# Reading an Interface, One Substitution at a Time: A Small Binder on LptE

The surface covered here has two parts: the exposed edge of a β-strand and, beside it, the face of a long helix. The strand offers greasy aromatic side chains and open backbone, with acidic residues toward one end. The helix mixes arginines with a few greasy and small residues. A good partner must suit both at once.

The target is the LPS-assembly lipoprotein LptE from Alteromonadaceae, which helps deliver lipopolysaccharide to the bacterial outer membrane. The binder is a minibinder of 82 residues. Every structure and every outcome below is computed, not measured, and any of them may be wrong.

Target sequence: MKAILLLLMLALNGCGFKLRSAQVLPEGFSQIYVMAGQDYSPLKRTLQEYLTLYQIPFVLSEPTQMQEQTIAIYLQPDSLDRRLLSLFSTGQVAEYELVLTIRFQVIFPGKEAQSFEFDVTREYQDDPDAILAKSRELDLVLSELRRQAVDRLVRMLPSIENQTS

Starting binder sequence: SLMRELKRLVRRALREELRRLDLEIVSIIPRDDRRVAVYLYDERTDEIHVMTKDDIRRLSRPDIREIIRALRRFLRELRRRR

Predicted starting complex, target first:
């Protein structure tokens, strides 16, 4: 009985949140300056939500303080494509690959901007009997692809820093 | 773009190796006139691995083959260490 209560108390302390939040940014940097080329960008909104969720400090206006501890990220418009993967024996499309292409620049203090481009993809099957549900499914998949993209973007930052020296 | 097409060709050539190791090519970036960096996302560890290939000037067909060979060698070495 008492051992089970101790295990529950340890789980309630949320140890996982603390460790993961503290280790995301490269050492020596304390915040991200988030920019986008468009006033309203779903990718920018997704990145802000990600940074908030993981408790990573960010600013949306050019910082006047802590500039040497700030990584700037400039987001370009993303694009979505579909690629054919397979056909039914009837010749109708059976599988698509959704390809979201992310373009961005990373600027470390005192260094030139570096441009990056990558894809996040997801396969899905066309179900001709569920046409109405397909539109909502695509919206959810697009939202998920953007979340995957910003996660990878943030995780790339230490590797990008190491390669700029 | 040229780098997007390069990534597509390299991914296709190494599709089974990448799938077996749970790796995904997330970016191929020029570093200067003669170097290319390939960024790999490791689905098992949530880490990024980077392979750099030198002597890549024009991204011609032979250069692409050299990138594929270098990356295949990198993947084999990564497999040994895991």
């Amino acid at each position: 009985m008492k051992a089970i209560l101790l295990l529950l108390m340890l789980a309630l302390n949320g140890c996982g949140f603390k460790l993961r939040s503290a280790q995301v940014l490269p050492e020596g940097f304390s915040q991200i300056y988030v920019m986008a080329g468009q006033d309203y960008s779903p990718l920018k909104r997704t990145l802000q939500e990600y940074l908030t969720l993981y408790q990573i400090p960010f600013v949306l206006s050019e910082p006047t303080q802590m500039q040497e501890q700030t990584i700037a990220i400039y987001l370009q418009p993303d694009s979505l494509d579909r690629r054919l993967l397979s056909l039914f024996s009837t010749g109708q499309v059976a599988e698509y690959e959704l390809v979201l292409t992310i373009r961005f620049q990373v600027i470390f203090p005192g260094k030139e901007a570096q441009s990056f481009e990558f894809d996040v993809t997801r396969e899905y099957q066309d179900d001709p009997d569920a046409i109405l549900a397909k539109s909502r499914e695509l919206d959810l998949v697009l939202s998920e692809l953007r979340r995957q993209a910003v996660d990878r973007l943030v995780r790339m930052l230490p590797s990008i820093e190491n390669q700029t020296s | 773009s040229l780098m997007r097409e390069l990534k597509r060709l390299v991914r296709r050539a190494l599709r089974e190796e990448l799938r077996r190791l749970d790796l995904e090519i997330v970016s191929i970036i020029p570093r200067d006139d003669r170097r290319v960096a390939v960024y790999l996302y490791d689905e098992r560890t949530d880490e990024i691995h980077v392979m750099t290939k030198d002597d890549i000037r024009r991204l011609s067909r032979p250069d692409i083959r050299e990138i594929i060979r270098a990356l295949r060698r990198f993947l084999r070495e990564l497999r040994r260490r895991r």

On the target, the strand runs through Q114, S115, F116, E117, F118 and D119, with R103 nearby. The helix contributes R152, R155, M156, S159, I160, Q163 and T164. The binder lays helix 1 and three strands against them. At the start, its V26 sits against M156, its I29 and Y39 against F116, and its I48 against M156 and S159. Its E24 and D46 form salt bridges with R152 and R155.

Each candidate below changes the current lead, which is replaced only when a candidate is predicted to do better.

## V26→N

V26 lies on strand 1 of the binder, its side chain against the target's M156. What if that greasy side chain becomes a polar asparagine?

The substitution is predicted to impair binding, and the starting design remains the current lead. V26 had a greasy neighbor in M156, whereas the model finds no reliable placement for the binder carrying N26. A likely reason is polarity: asparagine gives M156 little in return for the lost greasy contact.

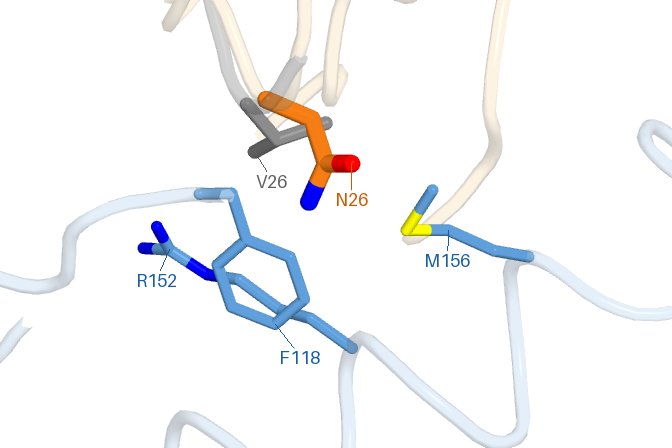
Close-up of V26→N, with the variant laid onto the earlier design's pose, near target residues F118, R152 and M156; the old side chain is gray, the new one orange and the target blue. Throughout, dashed lines are the polar contacts of just the one model drawn; only those that persist from model to model count as bonds in the text.

## R31→Q

R31, also on strand 1, reaches the end of the target helix, where its side chain hydrogen-bonds to the backbone of Q163 and lies against that residue. Can a shorter, uncharged glutamine do the same job?

The predicted effect is close to neutral, so the lead does not change. Q31 makes only slight contact with Q163, and the hydrogen bond is gone. Elsewhere, the binder's I48 gains contact with the target's R155, which may help offset the loss.

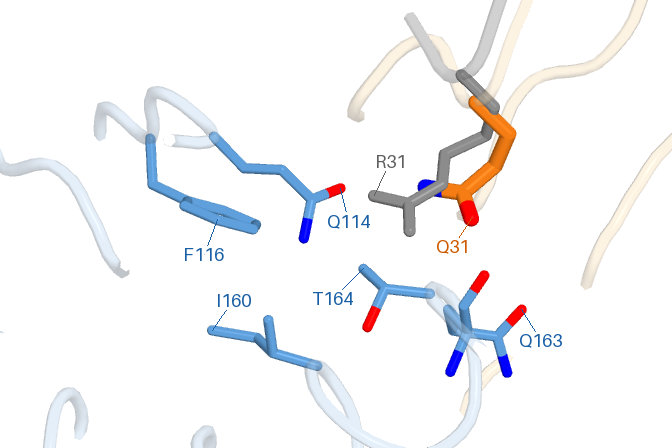
Close-up of R31→Q, with target residues Q114, F116, I160, Q163 and T164.

## V50→I

V50 on strand 3 rests against the target's Q163. Does one extra carbon, as isoleucine, find more to hold?

It makes little predicted difference, and the lead stands. I50 trades its contact with Q163 for light touches on S159 and E161. Meanwhile the binder's R31 gives up its hydrogen bond to the backbone of Q163 and forms a salt bridge with E161. These exchanges may roughly cancel.

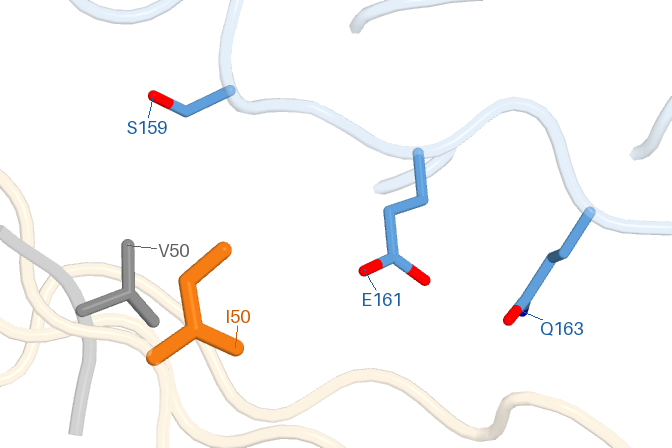
Close-up of V50→I, with target residues S159, E161 and Q163.

## A37→V

A37 sits on strand 2 and has no lasting contact with the target. Is there anything to gain from a larger greasy side chain here?

This candidate is a better predicted binder and becomes the current lead, so V37 is carried forward. V37 itself only grazes the target's E161, but the whole pose shifts. The binder's M3 now meets S115, and the side chain of Y39 hydrogen-bonds to the backbone of E161, while V50 loses its contact with Q163. The added bulk may favor the new pose, though the contacts at position 37 alone do not explain the gain.

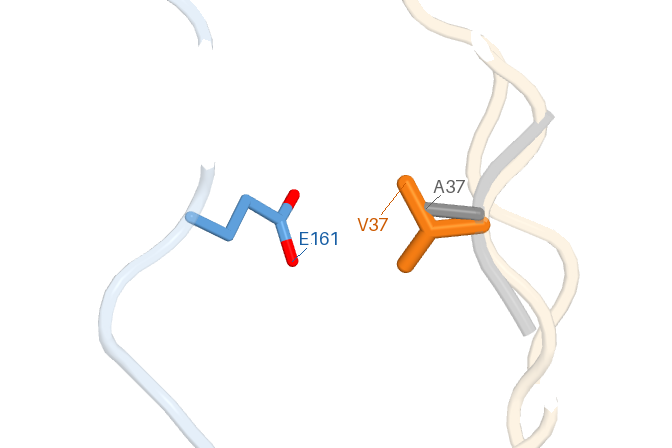
Close-up of A37→V, with the old binder laid onto the new pose, near target residue E161.

## Y41→W

Y41 on strand 2 lies against the target's R152. Would tryptophan, a larger aromatic, be an upgrade?

Made alone in this lead, the substitution is predicted to impair binding, and Y41 stays. Locally it looks attractive: W41 covers both R152 and R155. The pose moves, however. I29, Y39 and V50 gain contact with F116, S159 and Q163 respectively, but M3 loses S115, E24 loses F118, and V26 loses its backbone pairing with E117. The larger ring may come at the expense of these contacts along the target strand.

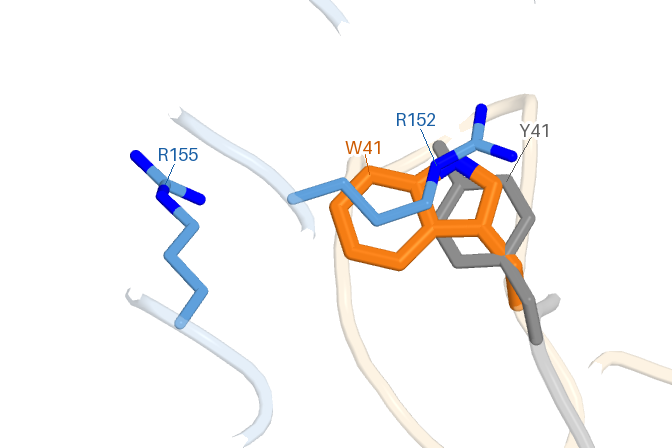
Close-up of Y41→W, with target residues R152 and R155.

## R4→Q

R4 on helix 1 sits uncomfortably near the target's R103, positive beside positive. Does removing the charge help?

The predicted effect is roughly nil, and R4 remains in the lead. Q4 escapes the repulsion and forms a hydrogen bond with the target's E117. That seems a fair exchange on paper, yet the prediction hardly moves, perhaps because this position carries little of the binding.

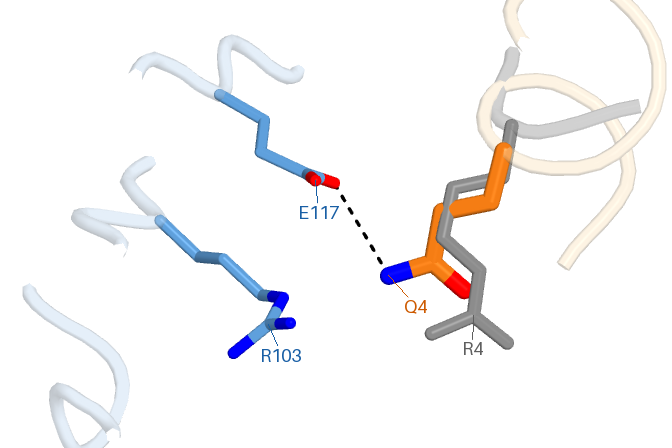
Close-up of R4→Q, with target residues R103 and E117.

## D32→Y with Y39→A

Two substitutions arrive together. D32, in a loop, just grazes the target's S165. Y39, on strand 2, lies against F116 and I160, and its side chain hydrogen-bonds to the backbone of E161. What happens when the first becomes tyrosine and the second is cut back to alanine?

The pair is a far poorer predicted binder, and the lead is kept. Neither new residue can be placed with any confidence. Alanine is too small to replace the broad contact of Y39, which is a plausible cause, but the two changes were not separated.

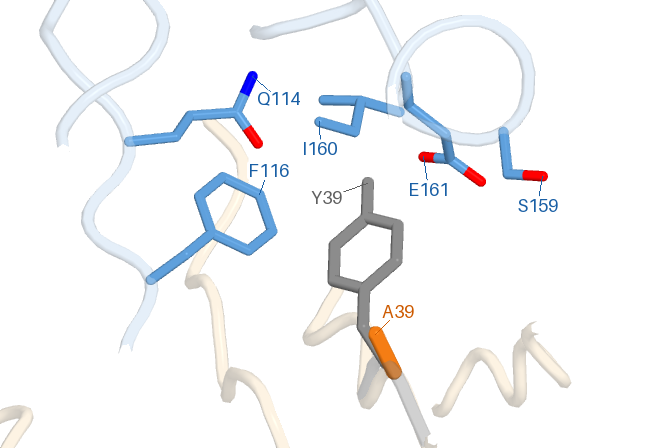
Close-up of Y39→A, with the variant laid onto the earlier design's pose, near target residues Q114, F116, S159, I160 and E161.

## R35→Y with Y41→R

Both positions are on strand 2. R35 forms a salt bridge with the target's E161, and Y41 lies against R152. Could the strand bear tyrosine at the first and arginine at the second?

Together they are predicted to impair binding, so the lead is unchanged. Y35 has no lasting partner, and the binder settles in a different pose, where R41 lies against Y74, outside the original site. Losing one charge pair while bringing a positive charge toward R152 may disfavor the original pose, though the share of each substitution is unknown.

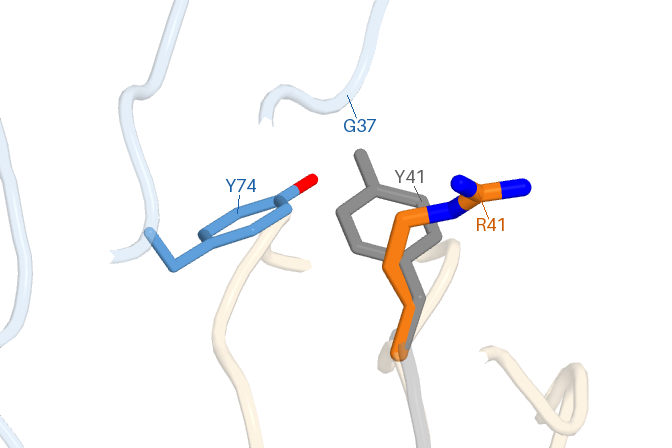
Close-up of Y41→R, with the old binder laid onto the new pose, near target residues G37 and Y74.

## E24→Q

E24 on strand 1 has mixed company. It touches F118, its side chain hydrogen-bonds to the backbone of D119, and it forms a salt bridge with R152, but its negative charge also sits close to that of D119. Is the charge worth keeping?

Glutamine is a better predicted binder here, and Q24 joins V37 in the current lead. It keeps the hydrogen bond to the backbone of D119 while giving up the salt bridge. Relief from the repulsion with D119 may outweigh what is lost at R152.

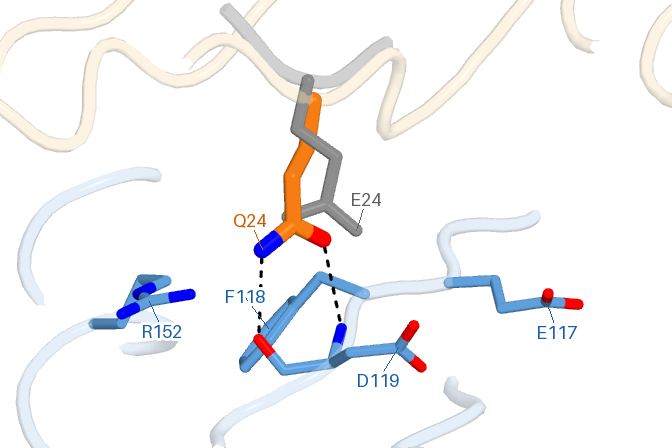
Close-up of E24→Q, with target residues E117, F118, D119 and R152.

## I48→Y

I48 on strand 3 nestles against the target's M156 and S159. Can tyrosine add a polar contact without losing the greasy one?

By contact alone it does, yet the candidate is a poorer predicted binder, and I48 stays. Y48 touches R152, R155 and M156, and its side chain hydrogen-bonds to the backbone of R152. Q24, V26 and Y39 also gain contacts. The contacts do not explain the result; the ring may simply be too large for this spot.

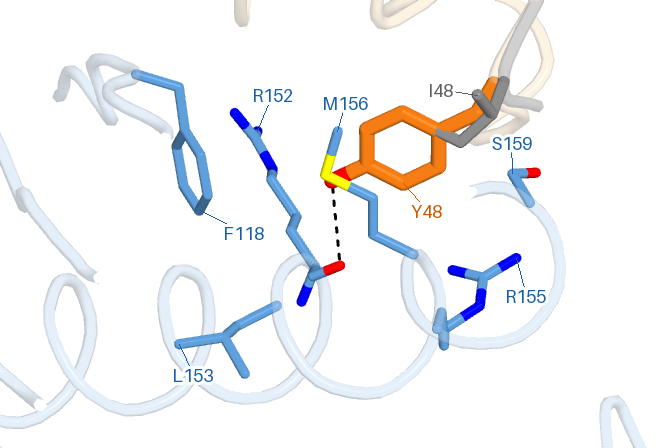
Close-up of I48→Y, with target residues F118, R152, L153, R155, M156 and S159.

## R11→Q with Q24→I

R11 on helix 1 forms a salt bridge with the target's E117, and Q24 hydrogen-bonds to the backbone of D119. What if the first loses its charge and the second its polarity?

The predicted effect is strongly negative, and the lead holds. Q11 finds no lasting contact, while I24 only brushes F118, D119 and R152. The pose shifts: Y39 gains Q163 but loses its hydrogen bond to the backbone of E161, and R31 loses its salt bridge with E161. Isoleucine cannot replace the side-chain hydrogen bond of Q24, which may matter, but the pair leaves the cause unresolved.

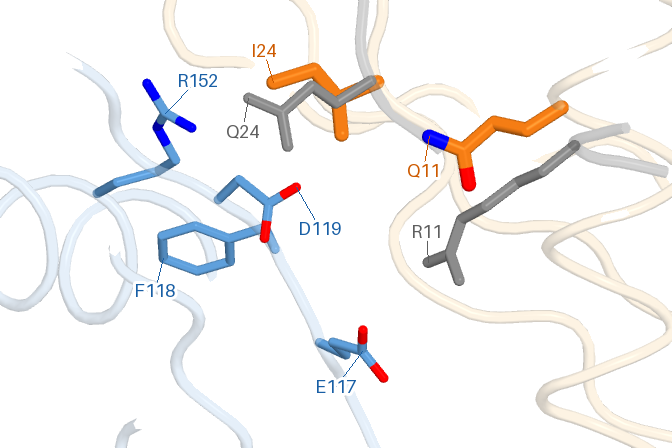
Close-up of R11→Q and Q24→I, with target residues E117, F118, D119 and R152.

## R4→E

In the current lead, R4 has no lasting contact with the target. Does reversing its charge matter?

Hardly, according to the prediction, and R4 stays. E4 comes near the target's E117, negative beside negative, which should be unhelpful. The small effect suggests that this position has only a loose hold on the target.

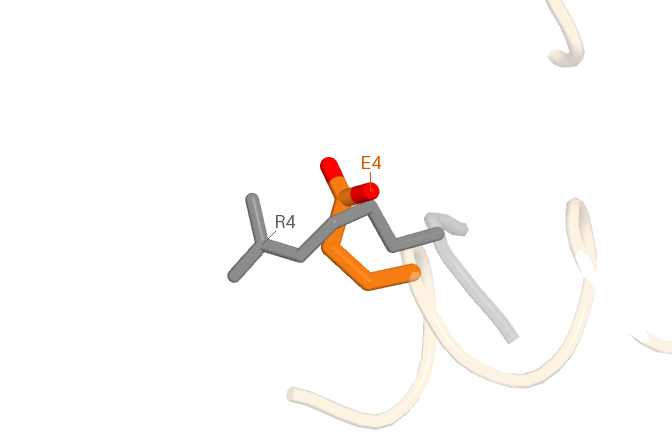
Close-up of R4→E, where no target residue is close enough to be drawn.

## Q24→R

Return to Q24, with its hydrogen bond to the backbone of D119. Could a long, positive arginine exploit the acidic side chain of D119 as well?

The substitution is predicted to impair binding severely, and Q24 remains. The model cannot place R24 dependably. Repulsion from nearby R152 is one possible reason, although D119 might have been expected to compensate.

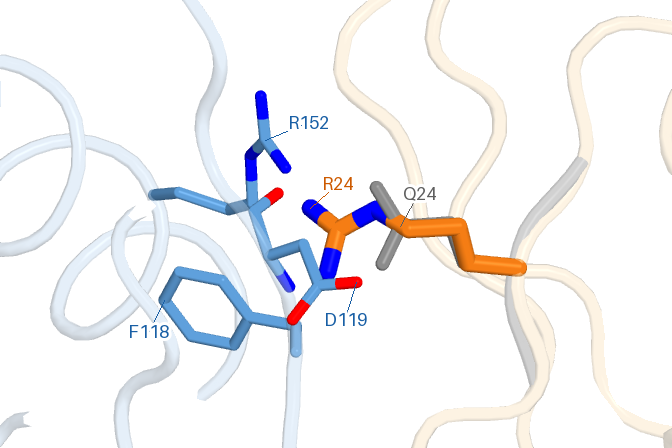
Close-up of Q24→R, with the variant laid onto the earlier design's pose, near target residues F118, D119 and R152.

## R11→H with Y41→W

Here R11, with its salt bridge to E117, becomes histidine, while Y41, against R152, becomes tryptophan. How does the pair fare in a lead that now carries V37 and Q24?

It is a far better predicted binder, and both substitutions enter the current lead. H11 has no lasting target contact, but W41 covers R152 and M156. M3 gains F116, and Q24 gains F118 and D119. R31 and Y39 lose their contacts with E161. The larger aromatic surface of W41 may contribute, but W41 alone did poorly in an earlier lead, so the credit cannot be assigned to either change.

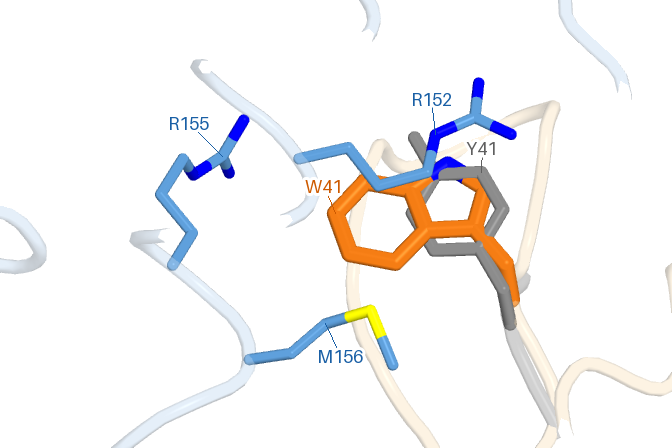
Close-up of Y41→W in the pair with R11→H, with target residues R152, R155 and M156.

## Y39→F

Y39 now lies against the target's F116, I160 and Q163. If the aromatic ring does the work, is the hydroxyl dispensable?

Apparently not: phenylalanine is a poorer predicted binder, and Y39 stays. F39 touches the same three residues, so the listed contacts do not explain the drop. The lost polarity of the hydroxyl is the likeliest clue.

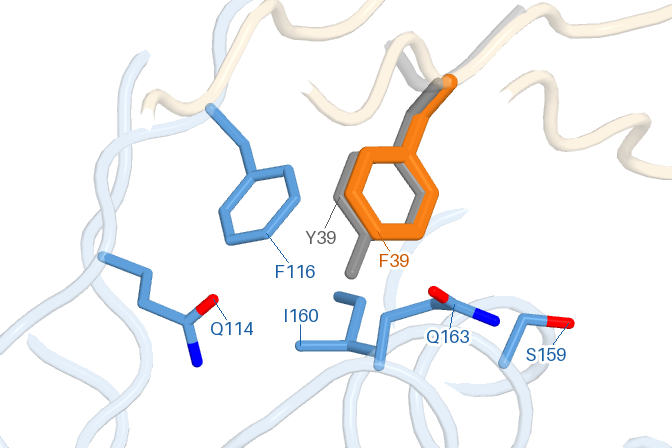
Close-up of Y39→F, with target residues Q114, F116, S159, I160 and Q163.

## The design that emerges

The overall best is the lead carrying H11, Q24, V37 and W41, a far better predicted binder than the starting design.

Final binder sequence: SLMRELKRLVHRALREELRRLDLQIVSIIPRDDRRVVVYLWDERTDEIHVMTKDDIRRLSRPDIREIIRALRRFLRELRRRR

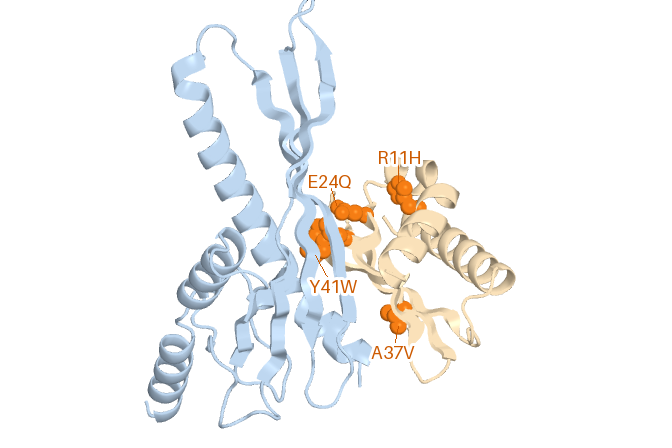
The whole final complex, with the target in pale blue, the binder in pale orange and the side chains that differ from the start as orange spheres.

## What this target wants from a binder

Along the target strand, the predictions favor a greasy residue at 26, which meets F116, F118 and M156 and also pairs with E117 through its backbone. Asparagine does worse there. Position 24, beside D119 and R152, favors a neutral, polar glutamine: glutamate is poorer and arginine much poorer. Isoleucine also fares badly, though only tested alongside a change at 11.

Against the target helix, 39 favors a full tyrosine, since losing just the hydroxyl hurts. Position 48 favors compact isoleucine over tyrosine, and 37 favors valine over alanine. Position 41 appears to suit a large aromatic over R152 and M156, but tryptophan's benefit appears only alongside H11, so its surroundings matter.

Positions 4, 31 and 50 tolerate the changes tried, the last two only in the starting design. What to avoid, then, is polarity at 26, charge at 24 and excess bulk at 48. A new contact is not proof of a better design: several candidates gain contacts and are still predicted to bind less well.